The target is inorganic pyrophosphatase from an unclassified member of the Parcubacteria group.

Target sequence: MDYSKLKIGDKTPDIIFALIEIPRGSSNKYEFDLQYETIRLDRVLHSAVYYPGDYGLVPETISDDGDPADILVIISHKTFPGCLLRVKPIGLLLMEDGGKKDFKILGVAYDDPVYTNINSYNDLPNHLIKQVVNFFETYKVLEGKTTKVLGWEDAITAKEYIQKVHNKYLQSRNKP

Starting minibinder sequence: MSRLERLARRFLAAHRGLYRAMYERLKRKGALSEDYTFEEFLQDVGRAILAYLEAQEERRRAQ

All structures and binding effects described here are computational predictions, and none is an experimental measurement.

The binder is first changed by S33P, in the loop between its helices, where the serine donates or accepts a hydrogen bond with target E31. Predicted binding is impaired, and the starting design remains the current lead. The proline rests against target N28 and Y30 and gives up the hydrogen bond. Elsewhere, binder K29 gains a salt bridge to target D65 and binder A48 meets target F80, while binder Y19 loses target G82. The missing hydroxyl or proline's restriction of the loop backbone may outweigh the added contacts.

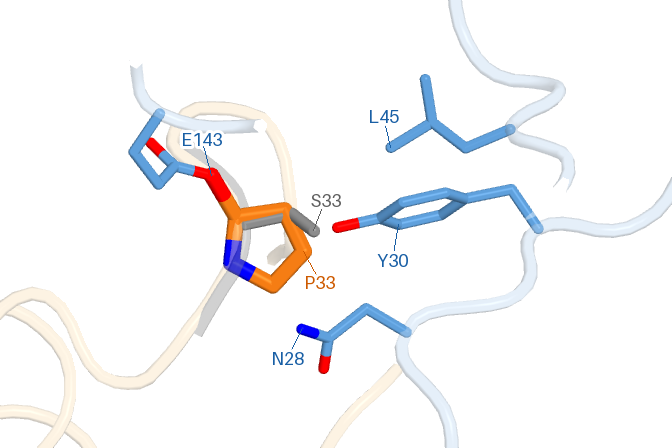
S33P, with the old binder laid onto the new pose, showing the old side chain in gray, the new one in orange and target N28, Y30, L45 and E143 in blue. Dashes in these pictures mark polar contacts in a single prediction; only those that persist from model to model count as bonds in the text.

V45F replaces a valine in binder helix 2 that sits against target P81. Compared with the current lead, predicted binding is far weaker. The variant cannot be placed on the target with confidence, so its contacts are unknown. A plausible explanation is that the space beside target P81 fits a compact side chain but not a phenyl ring.

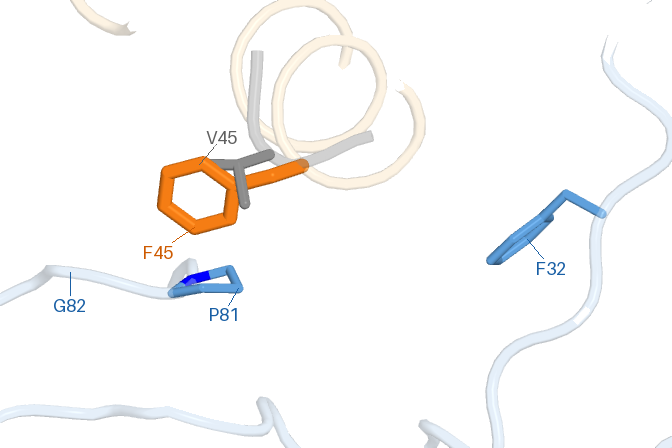
V45F with target F32, P81 and G82.

A21F replaces an alanine in binder helix 1 that only grazes target M1, D2 and Y3. Benchmarked against the current lead, this variant ranks higher for predicted binding and becomes the new lead. The ring packs against target Y3 and L57, probably covering nonpolar surface that a methyl group cannot reach. Target M1 also gains a backbone hydrogen bond with binder A14 and packing from binder H15, while binder R25 exchanges its packing on target Y3 for target E21.

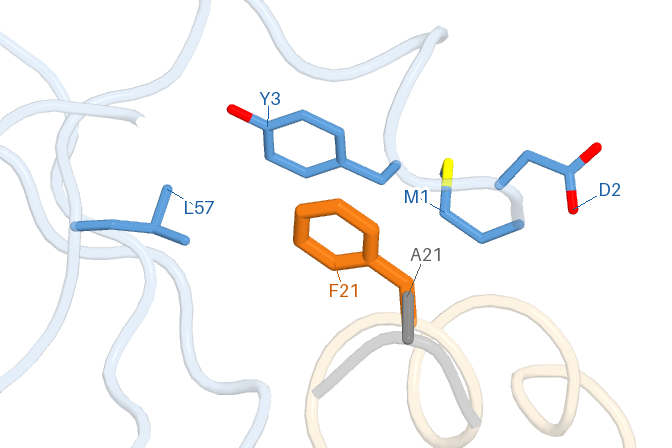
A21F with target M1, D2, Y3 and L57.

The binder loop is changed by Y36M, at a tyrosine in marginal contact with target Y30 and F32. Predicted binding is enhanced, and the current lead now carries A21F+Y36M. The methionine has no consistent partner on the target, so the contacts do not explain the gain.

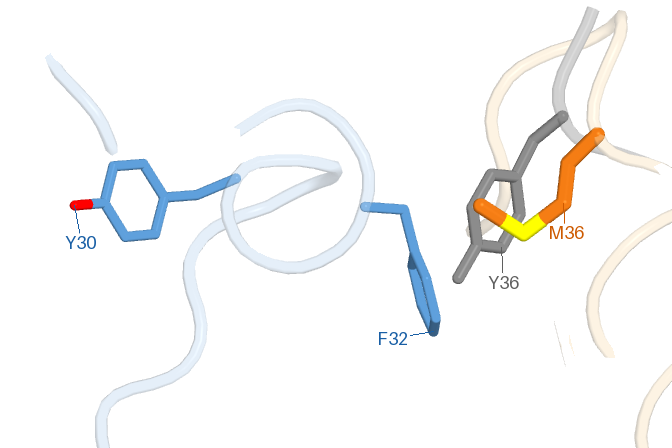
Y36M with target Y30 and F32.

E40D shortens an acidic side chain in binder helix 2 that makes no lasting contact with the target. Relative to the current lead, predicted binding is about equivalent, and E40 is kept. The aspartate is likewise unengaged, and preserving the charge at such a position probably changes little for the target.

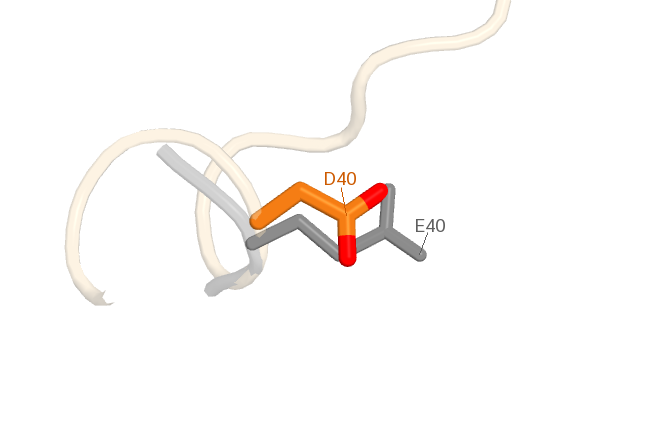
E40D, with no target residue near enough to be drawn.

L18F alters a leucine in binder helix 1 that lies against target Y3 and L19 and forms a backbone hydrogen bond with target M1. The variant ranks below the current lead for predicted binding. The phenylalanine touches target M1, Y3, L19 and G82, but the pose shifts. Binder F11 loses target F80, binder F21 loses target L57, and binder A14 loses its hydrogen bond to target M1. Making room for the ring appears to cost contacts along the helix.

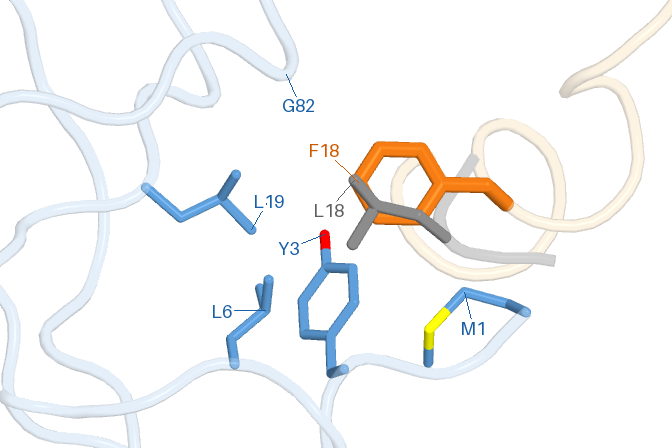
L18F with target M1, Y3, L6, L19 and G82.

Binder helix 2 is changed by A48W, where the alanine just brushes target F80 and P81. There is essentially no net effect on predicted binding, and the swap is not carried forward. The tryptophan reaches target P23, S26, K78 and P81, and binder M22 picks up target G82. There seems to be room for a large ring here, although the wider contact brings no evident advantage.

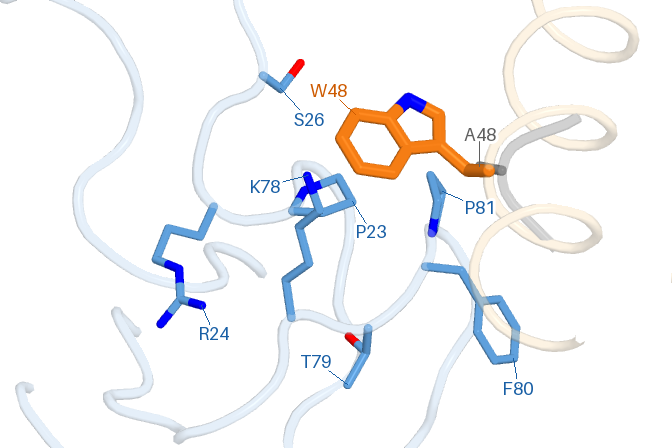
A48W with target P23, R24, S26, K78, T79, F80 and P81.

D44E lengthens an aspartate in binder helix 2 that leans on target F32. Against the current lead, computed binding is roughly equivalent, so D44 stays. The glutamate keeps the charge but holds no stable contact with the target, suggesting that the original contact between an acidic side chain and an aromatic ring contributes little.

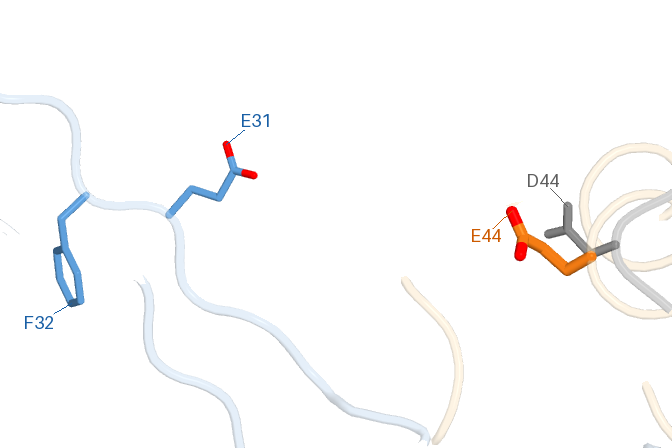
D44E with target E31 and F32.

L18W replaces the helix 1 leucine whose side chain meets target Y3 and L19 and whose backbone bonds to that of target M1. Benchmarked against the current lead, the variant ranks far lower for predicted binding. The tryptophan hydrogen-bonds to the backbone of target M1 and spreads over target M1, D2, Y3, L6 and L19, while binder M22 loses its hold on target L19. Together with L18F, this suggests a site suited to leucine, where bulkier aromatics touch more of the target but disturb neighboring packing.

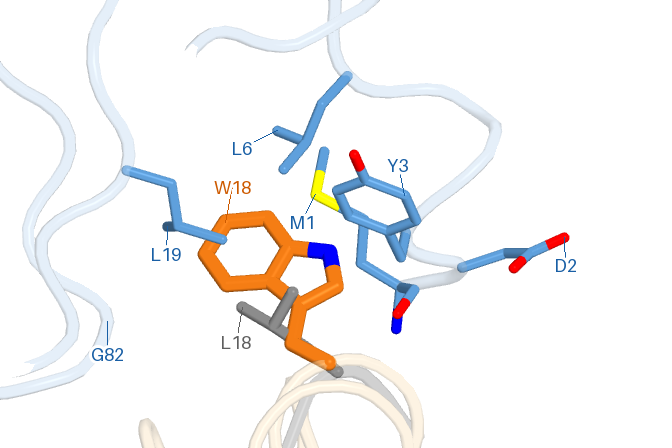
L18W with target M1, D2, Y3, L6, L19 and G82.

The binder is changed by D35E, at a loop aspartate with no regular target partner. Predicted binding is essentially unchanged, and the current lead stands. The glutamate finds no partner either, so the extra methylene probably just moves the same charge about outside the interface.

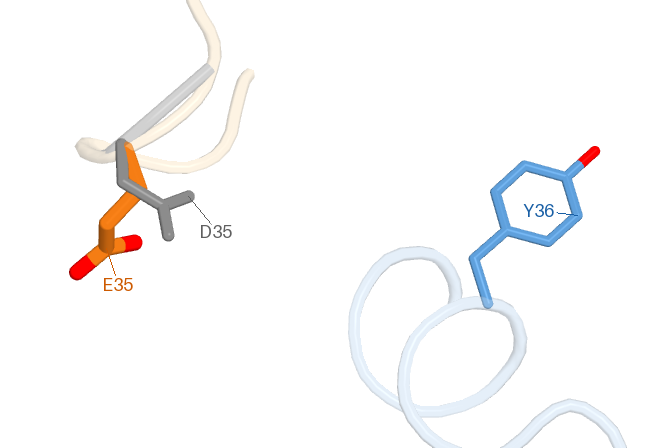
D35E with target Y36.

F11Y adds a hydroxyl to a ring in binder helix 1 that packs against target F80. Compared with the current lead, modelled binding is about equal, and F11 is retained. The tyrosine preserves that packing and adds a hydrogen bond to the backbone of target G82. The new bond may only repay the cost of removing water from the polar groups involved.

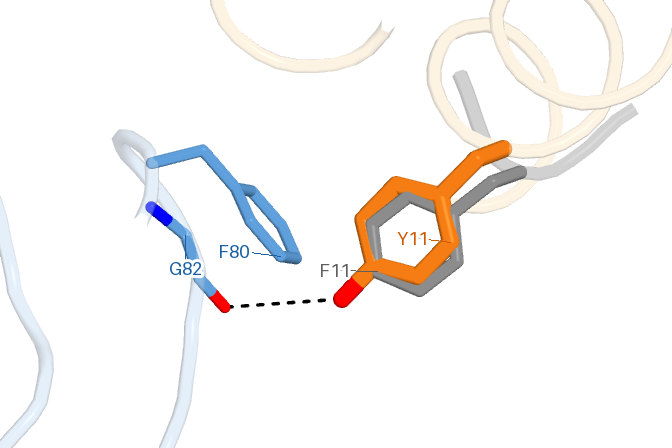
F11Y with target F80 and G82.

D35L puts a nonpolar side chain in place of the binder's unengaged loop aspartate. The variant ranks about level with the current lead for predicted binding and is not adopted. The leucine settles against target R40. Since aspartate, glutamate and leucine fare alike, neither the negative charge nor this added contact seems to matter much.

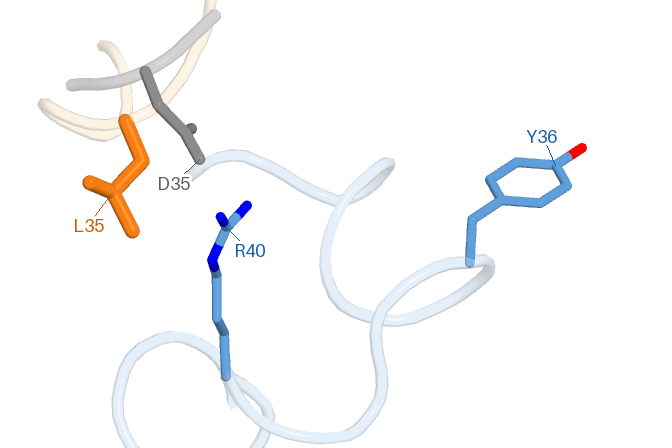
D35L with target Y36 and R40.

Binder helix 1 is changed by F21Y, at the ring that contacts target Y3 and L57. No appreciable change in predicted binding follows, and the current lead keeps F21. The tyrosine stays on target Y3 but no longer packs against target L57. The advantage over alanine may therefore come mainly from an aromatic ring beside target Y3, which both residues provide.

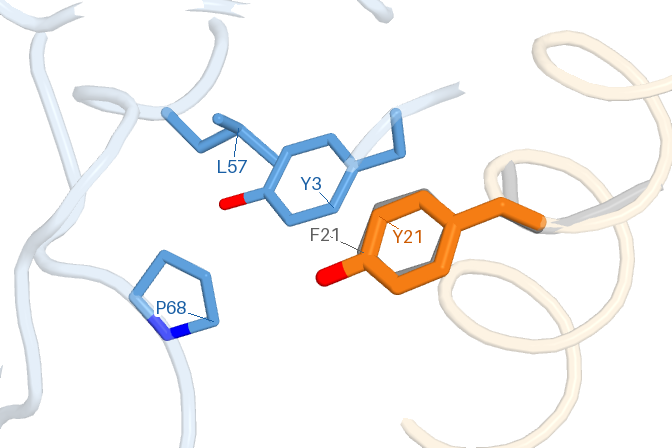
F21Y with target Y3, L57 and P68.

F41I replaces a phenylalanine in binder helix 2 that has no persistent target contact. Relative to the current lead, predicted binding is weaker. The isoleucine also lacks such contact, and binder M22 gains target G82, so the interface offers no clear explanation. The ring may support the binder's own fold in a way that a smaller, beta-branched side chain cannot.

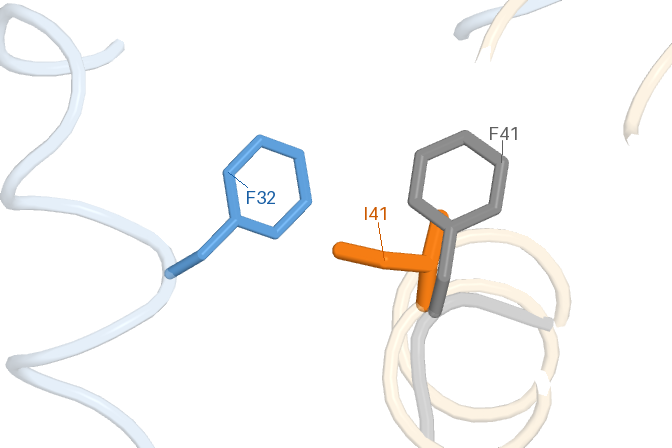
F41I with target F32.

A14M enlarges an alanine in binder helix 1 whose backbone hydrogen-bonds to that of target M1. Benchmarked against the current lead, the variant ranks about equally for predicted binding, and A14 stays. The methionine keeps the bond and adds no contact, consistent with a main-chain interaction that depends little on the side chain.

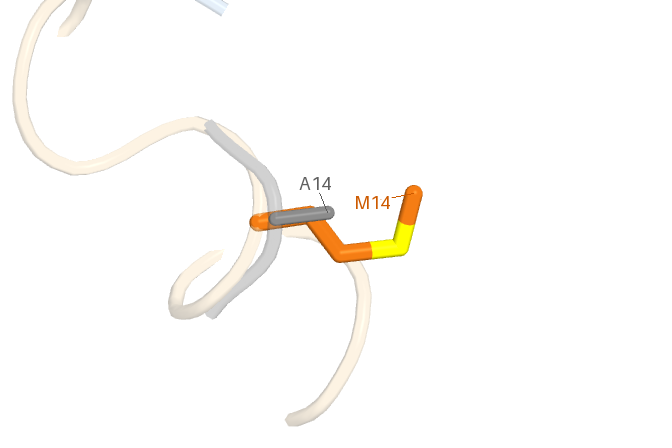
A14M, with no target residue near enough to be drawn.

The binder is changed by I49Q, at a helix 2 isoleucine lying against target F80. Predicted binding is impaired, and the swap is dropped. The glutamine still touches target F80, and binder M22 gains target G82. A polar amide is probably a poorer partner for the phenyl ring than a branched hydrocarbon, even though the contact survives.

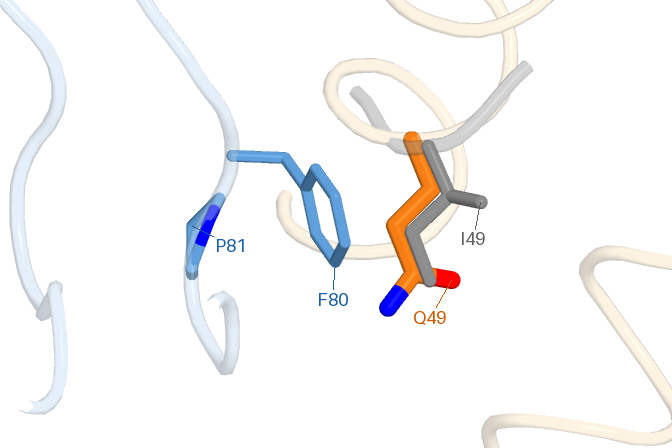
I49Q with target F80 and P81.

The best design overall is A21F+Y36M, which is predicted to bind better than the starting design and has a confidently modelled interface.

Final minibinder sequence: MSRLERLARRFLAAHRGLYRFMYERLKRKGALSEDMTFEEFLQDVGRAILAYLEAQEERRRAQ

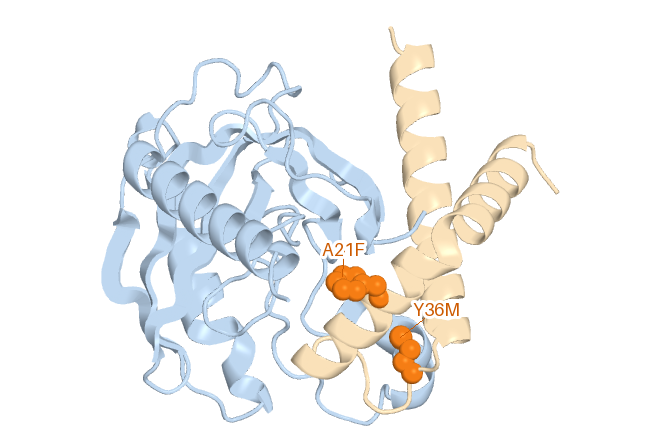
The whole final complex, with the target in pale blue, the binder in pale orange and the side chains changed by A21F+Y36M as orange spheres.

The predictions favor a binder that covers two largely nonpolar patches with well-fitted side chains. At target Y3, L19 and L57, they favor leucine at binder position 18 and phenylalanine or tyrosine at 21, with binder M22 spanning target L19 and P81 and the helix 1 backbone bonding to target M1. At the target loop bearing F80 and P81, they favor a compact valine at binder position 45 and a nonpolar isoleucine at 49. Binder F11, Y19 and Y52 add aromatic packing there, and tyrosine serves about as well at 11. Binder R25, R28 and K29 supply positive charge to the acidic group of target E21, D67 and D70, although no variant tests these salt bridges directly.

Elsewhere in the binder, the predictions prefer methionine to tyrosine at 36 and phenylalanine to isoleucine at 41, for reasons the contacts do not reveal. They argue against bulky aromatics at 18 and 45, glutamine at 49 and proline at 33, and are largely indifferent to the swaps tried at 14, 35, 40, 44 and 48. Touching more of this target is not enough to improve predicted binding, and added bulk appears most useful where it reaches open nonpolar surface while preserving the fit of the rest of the binder.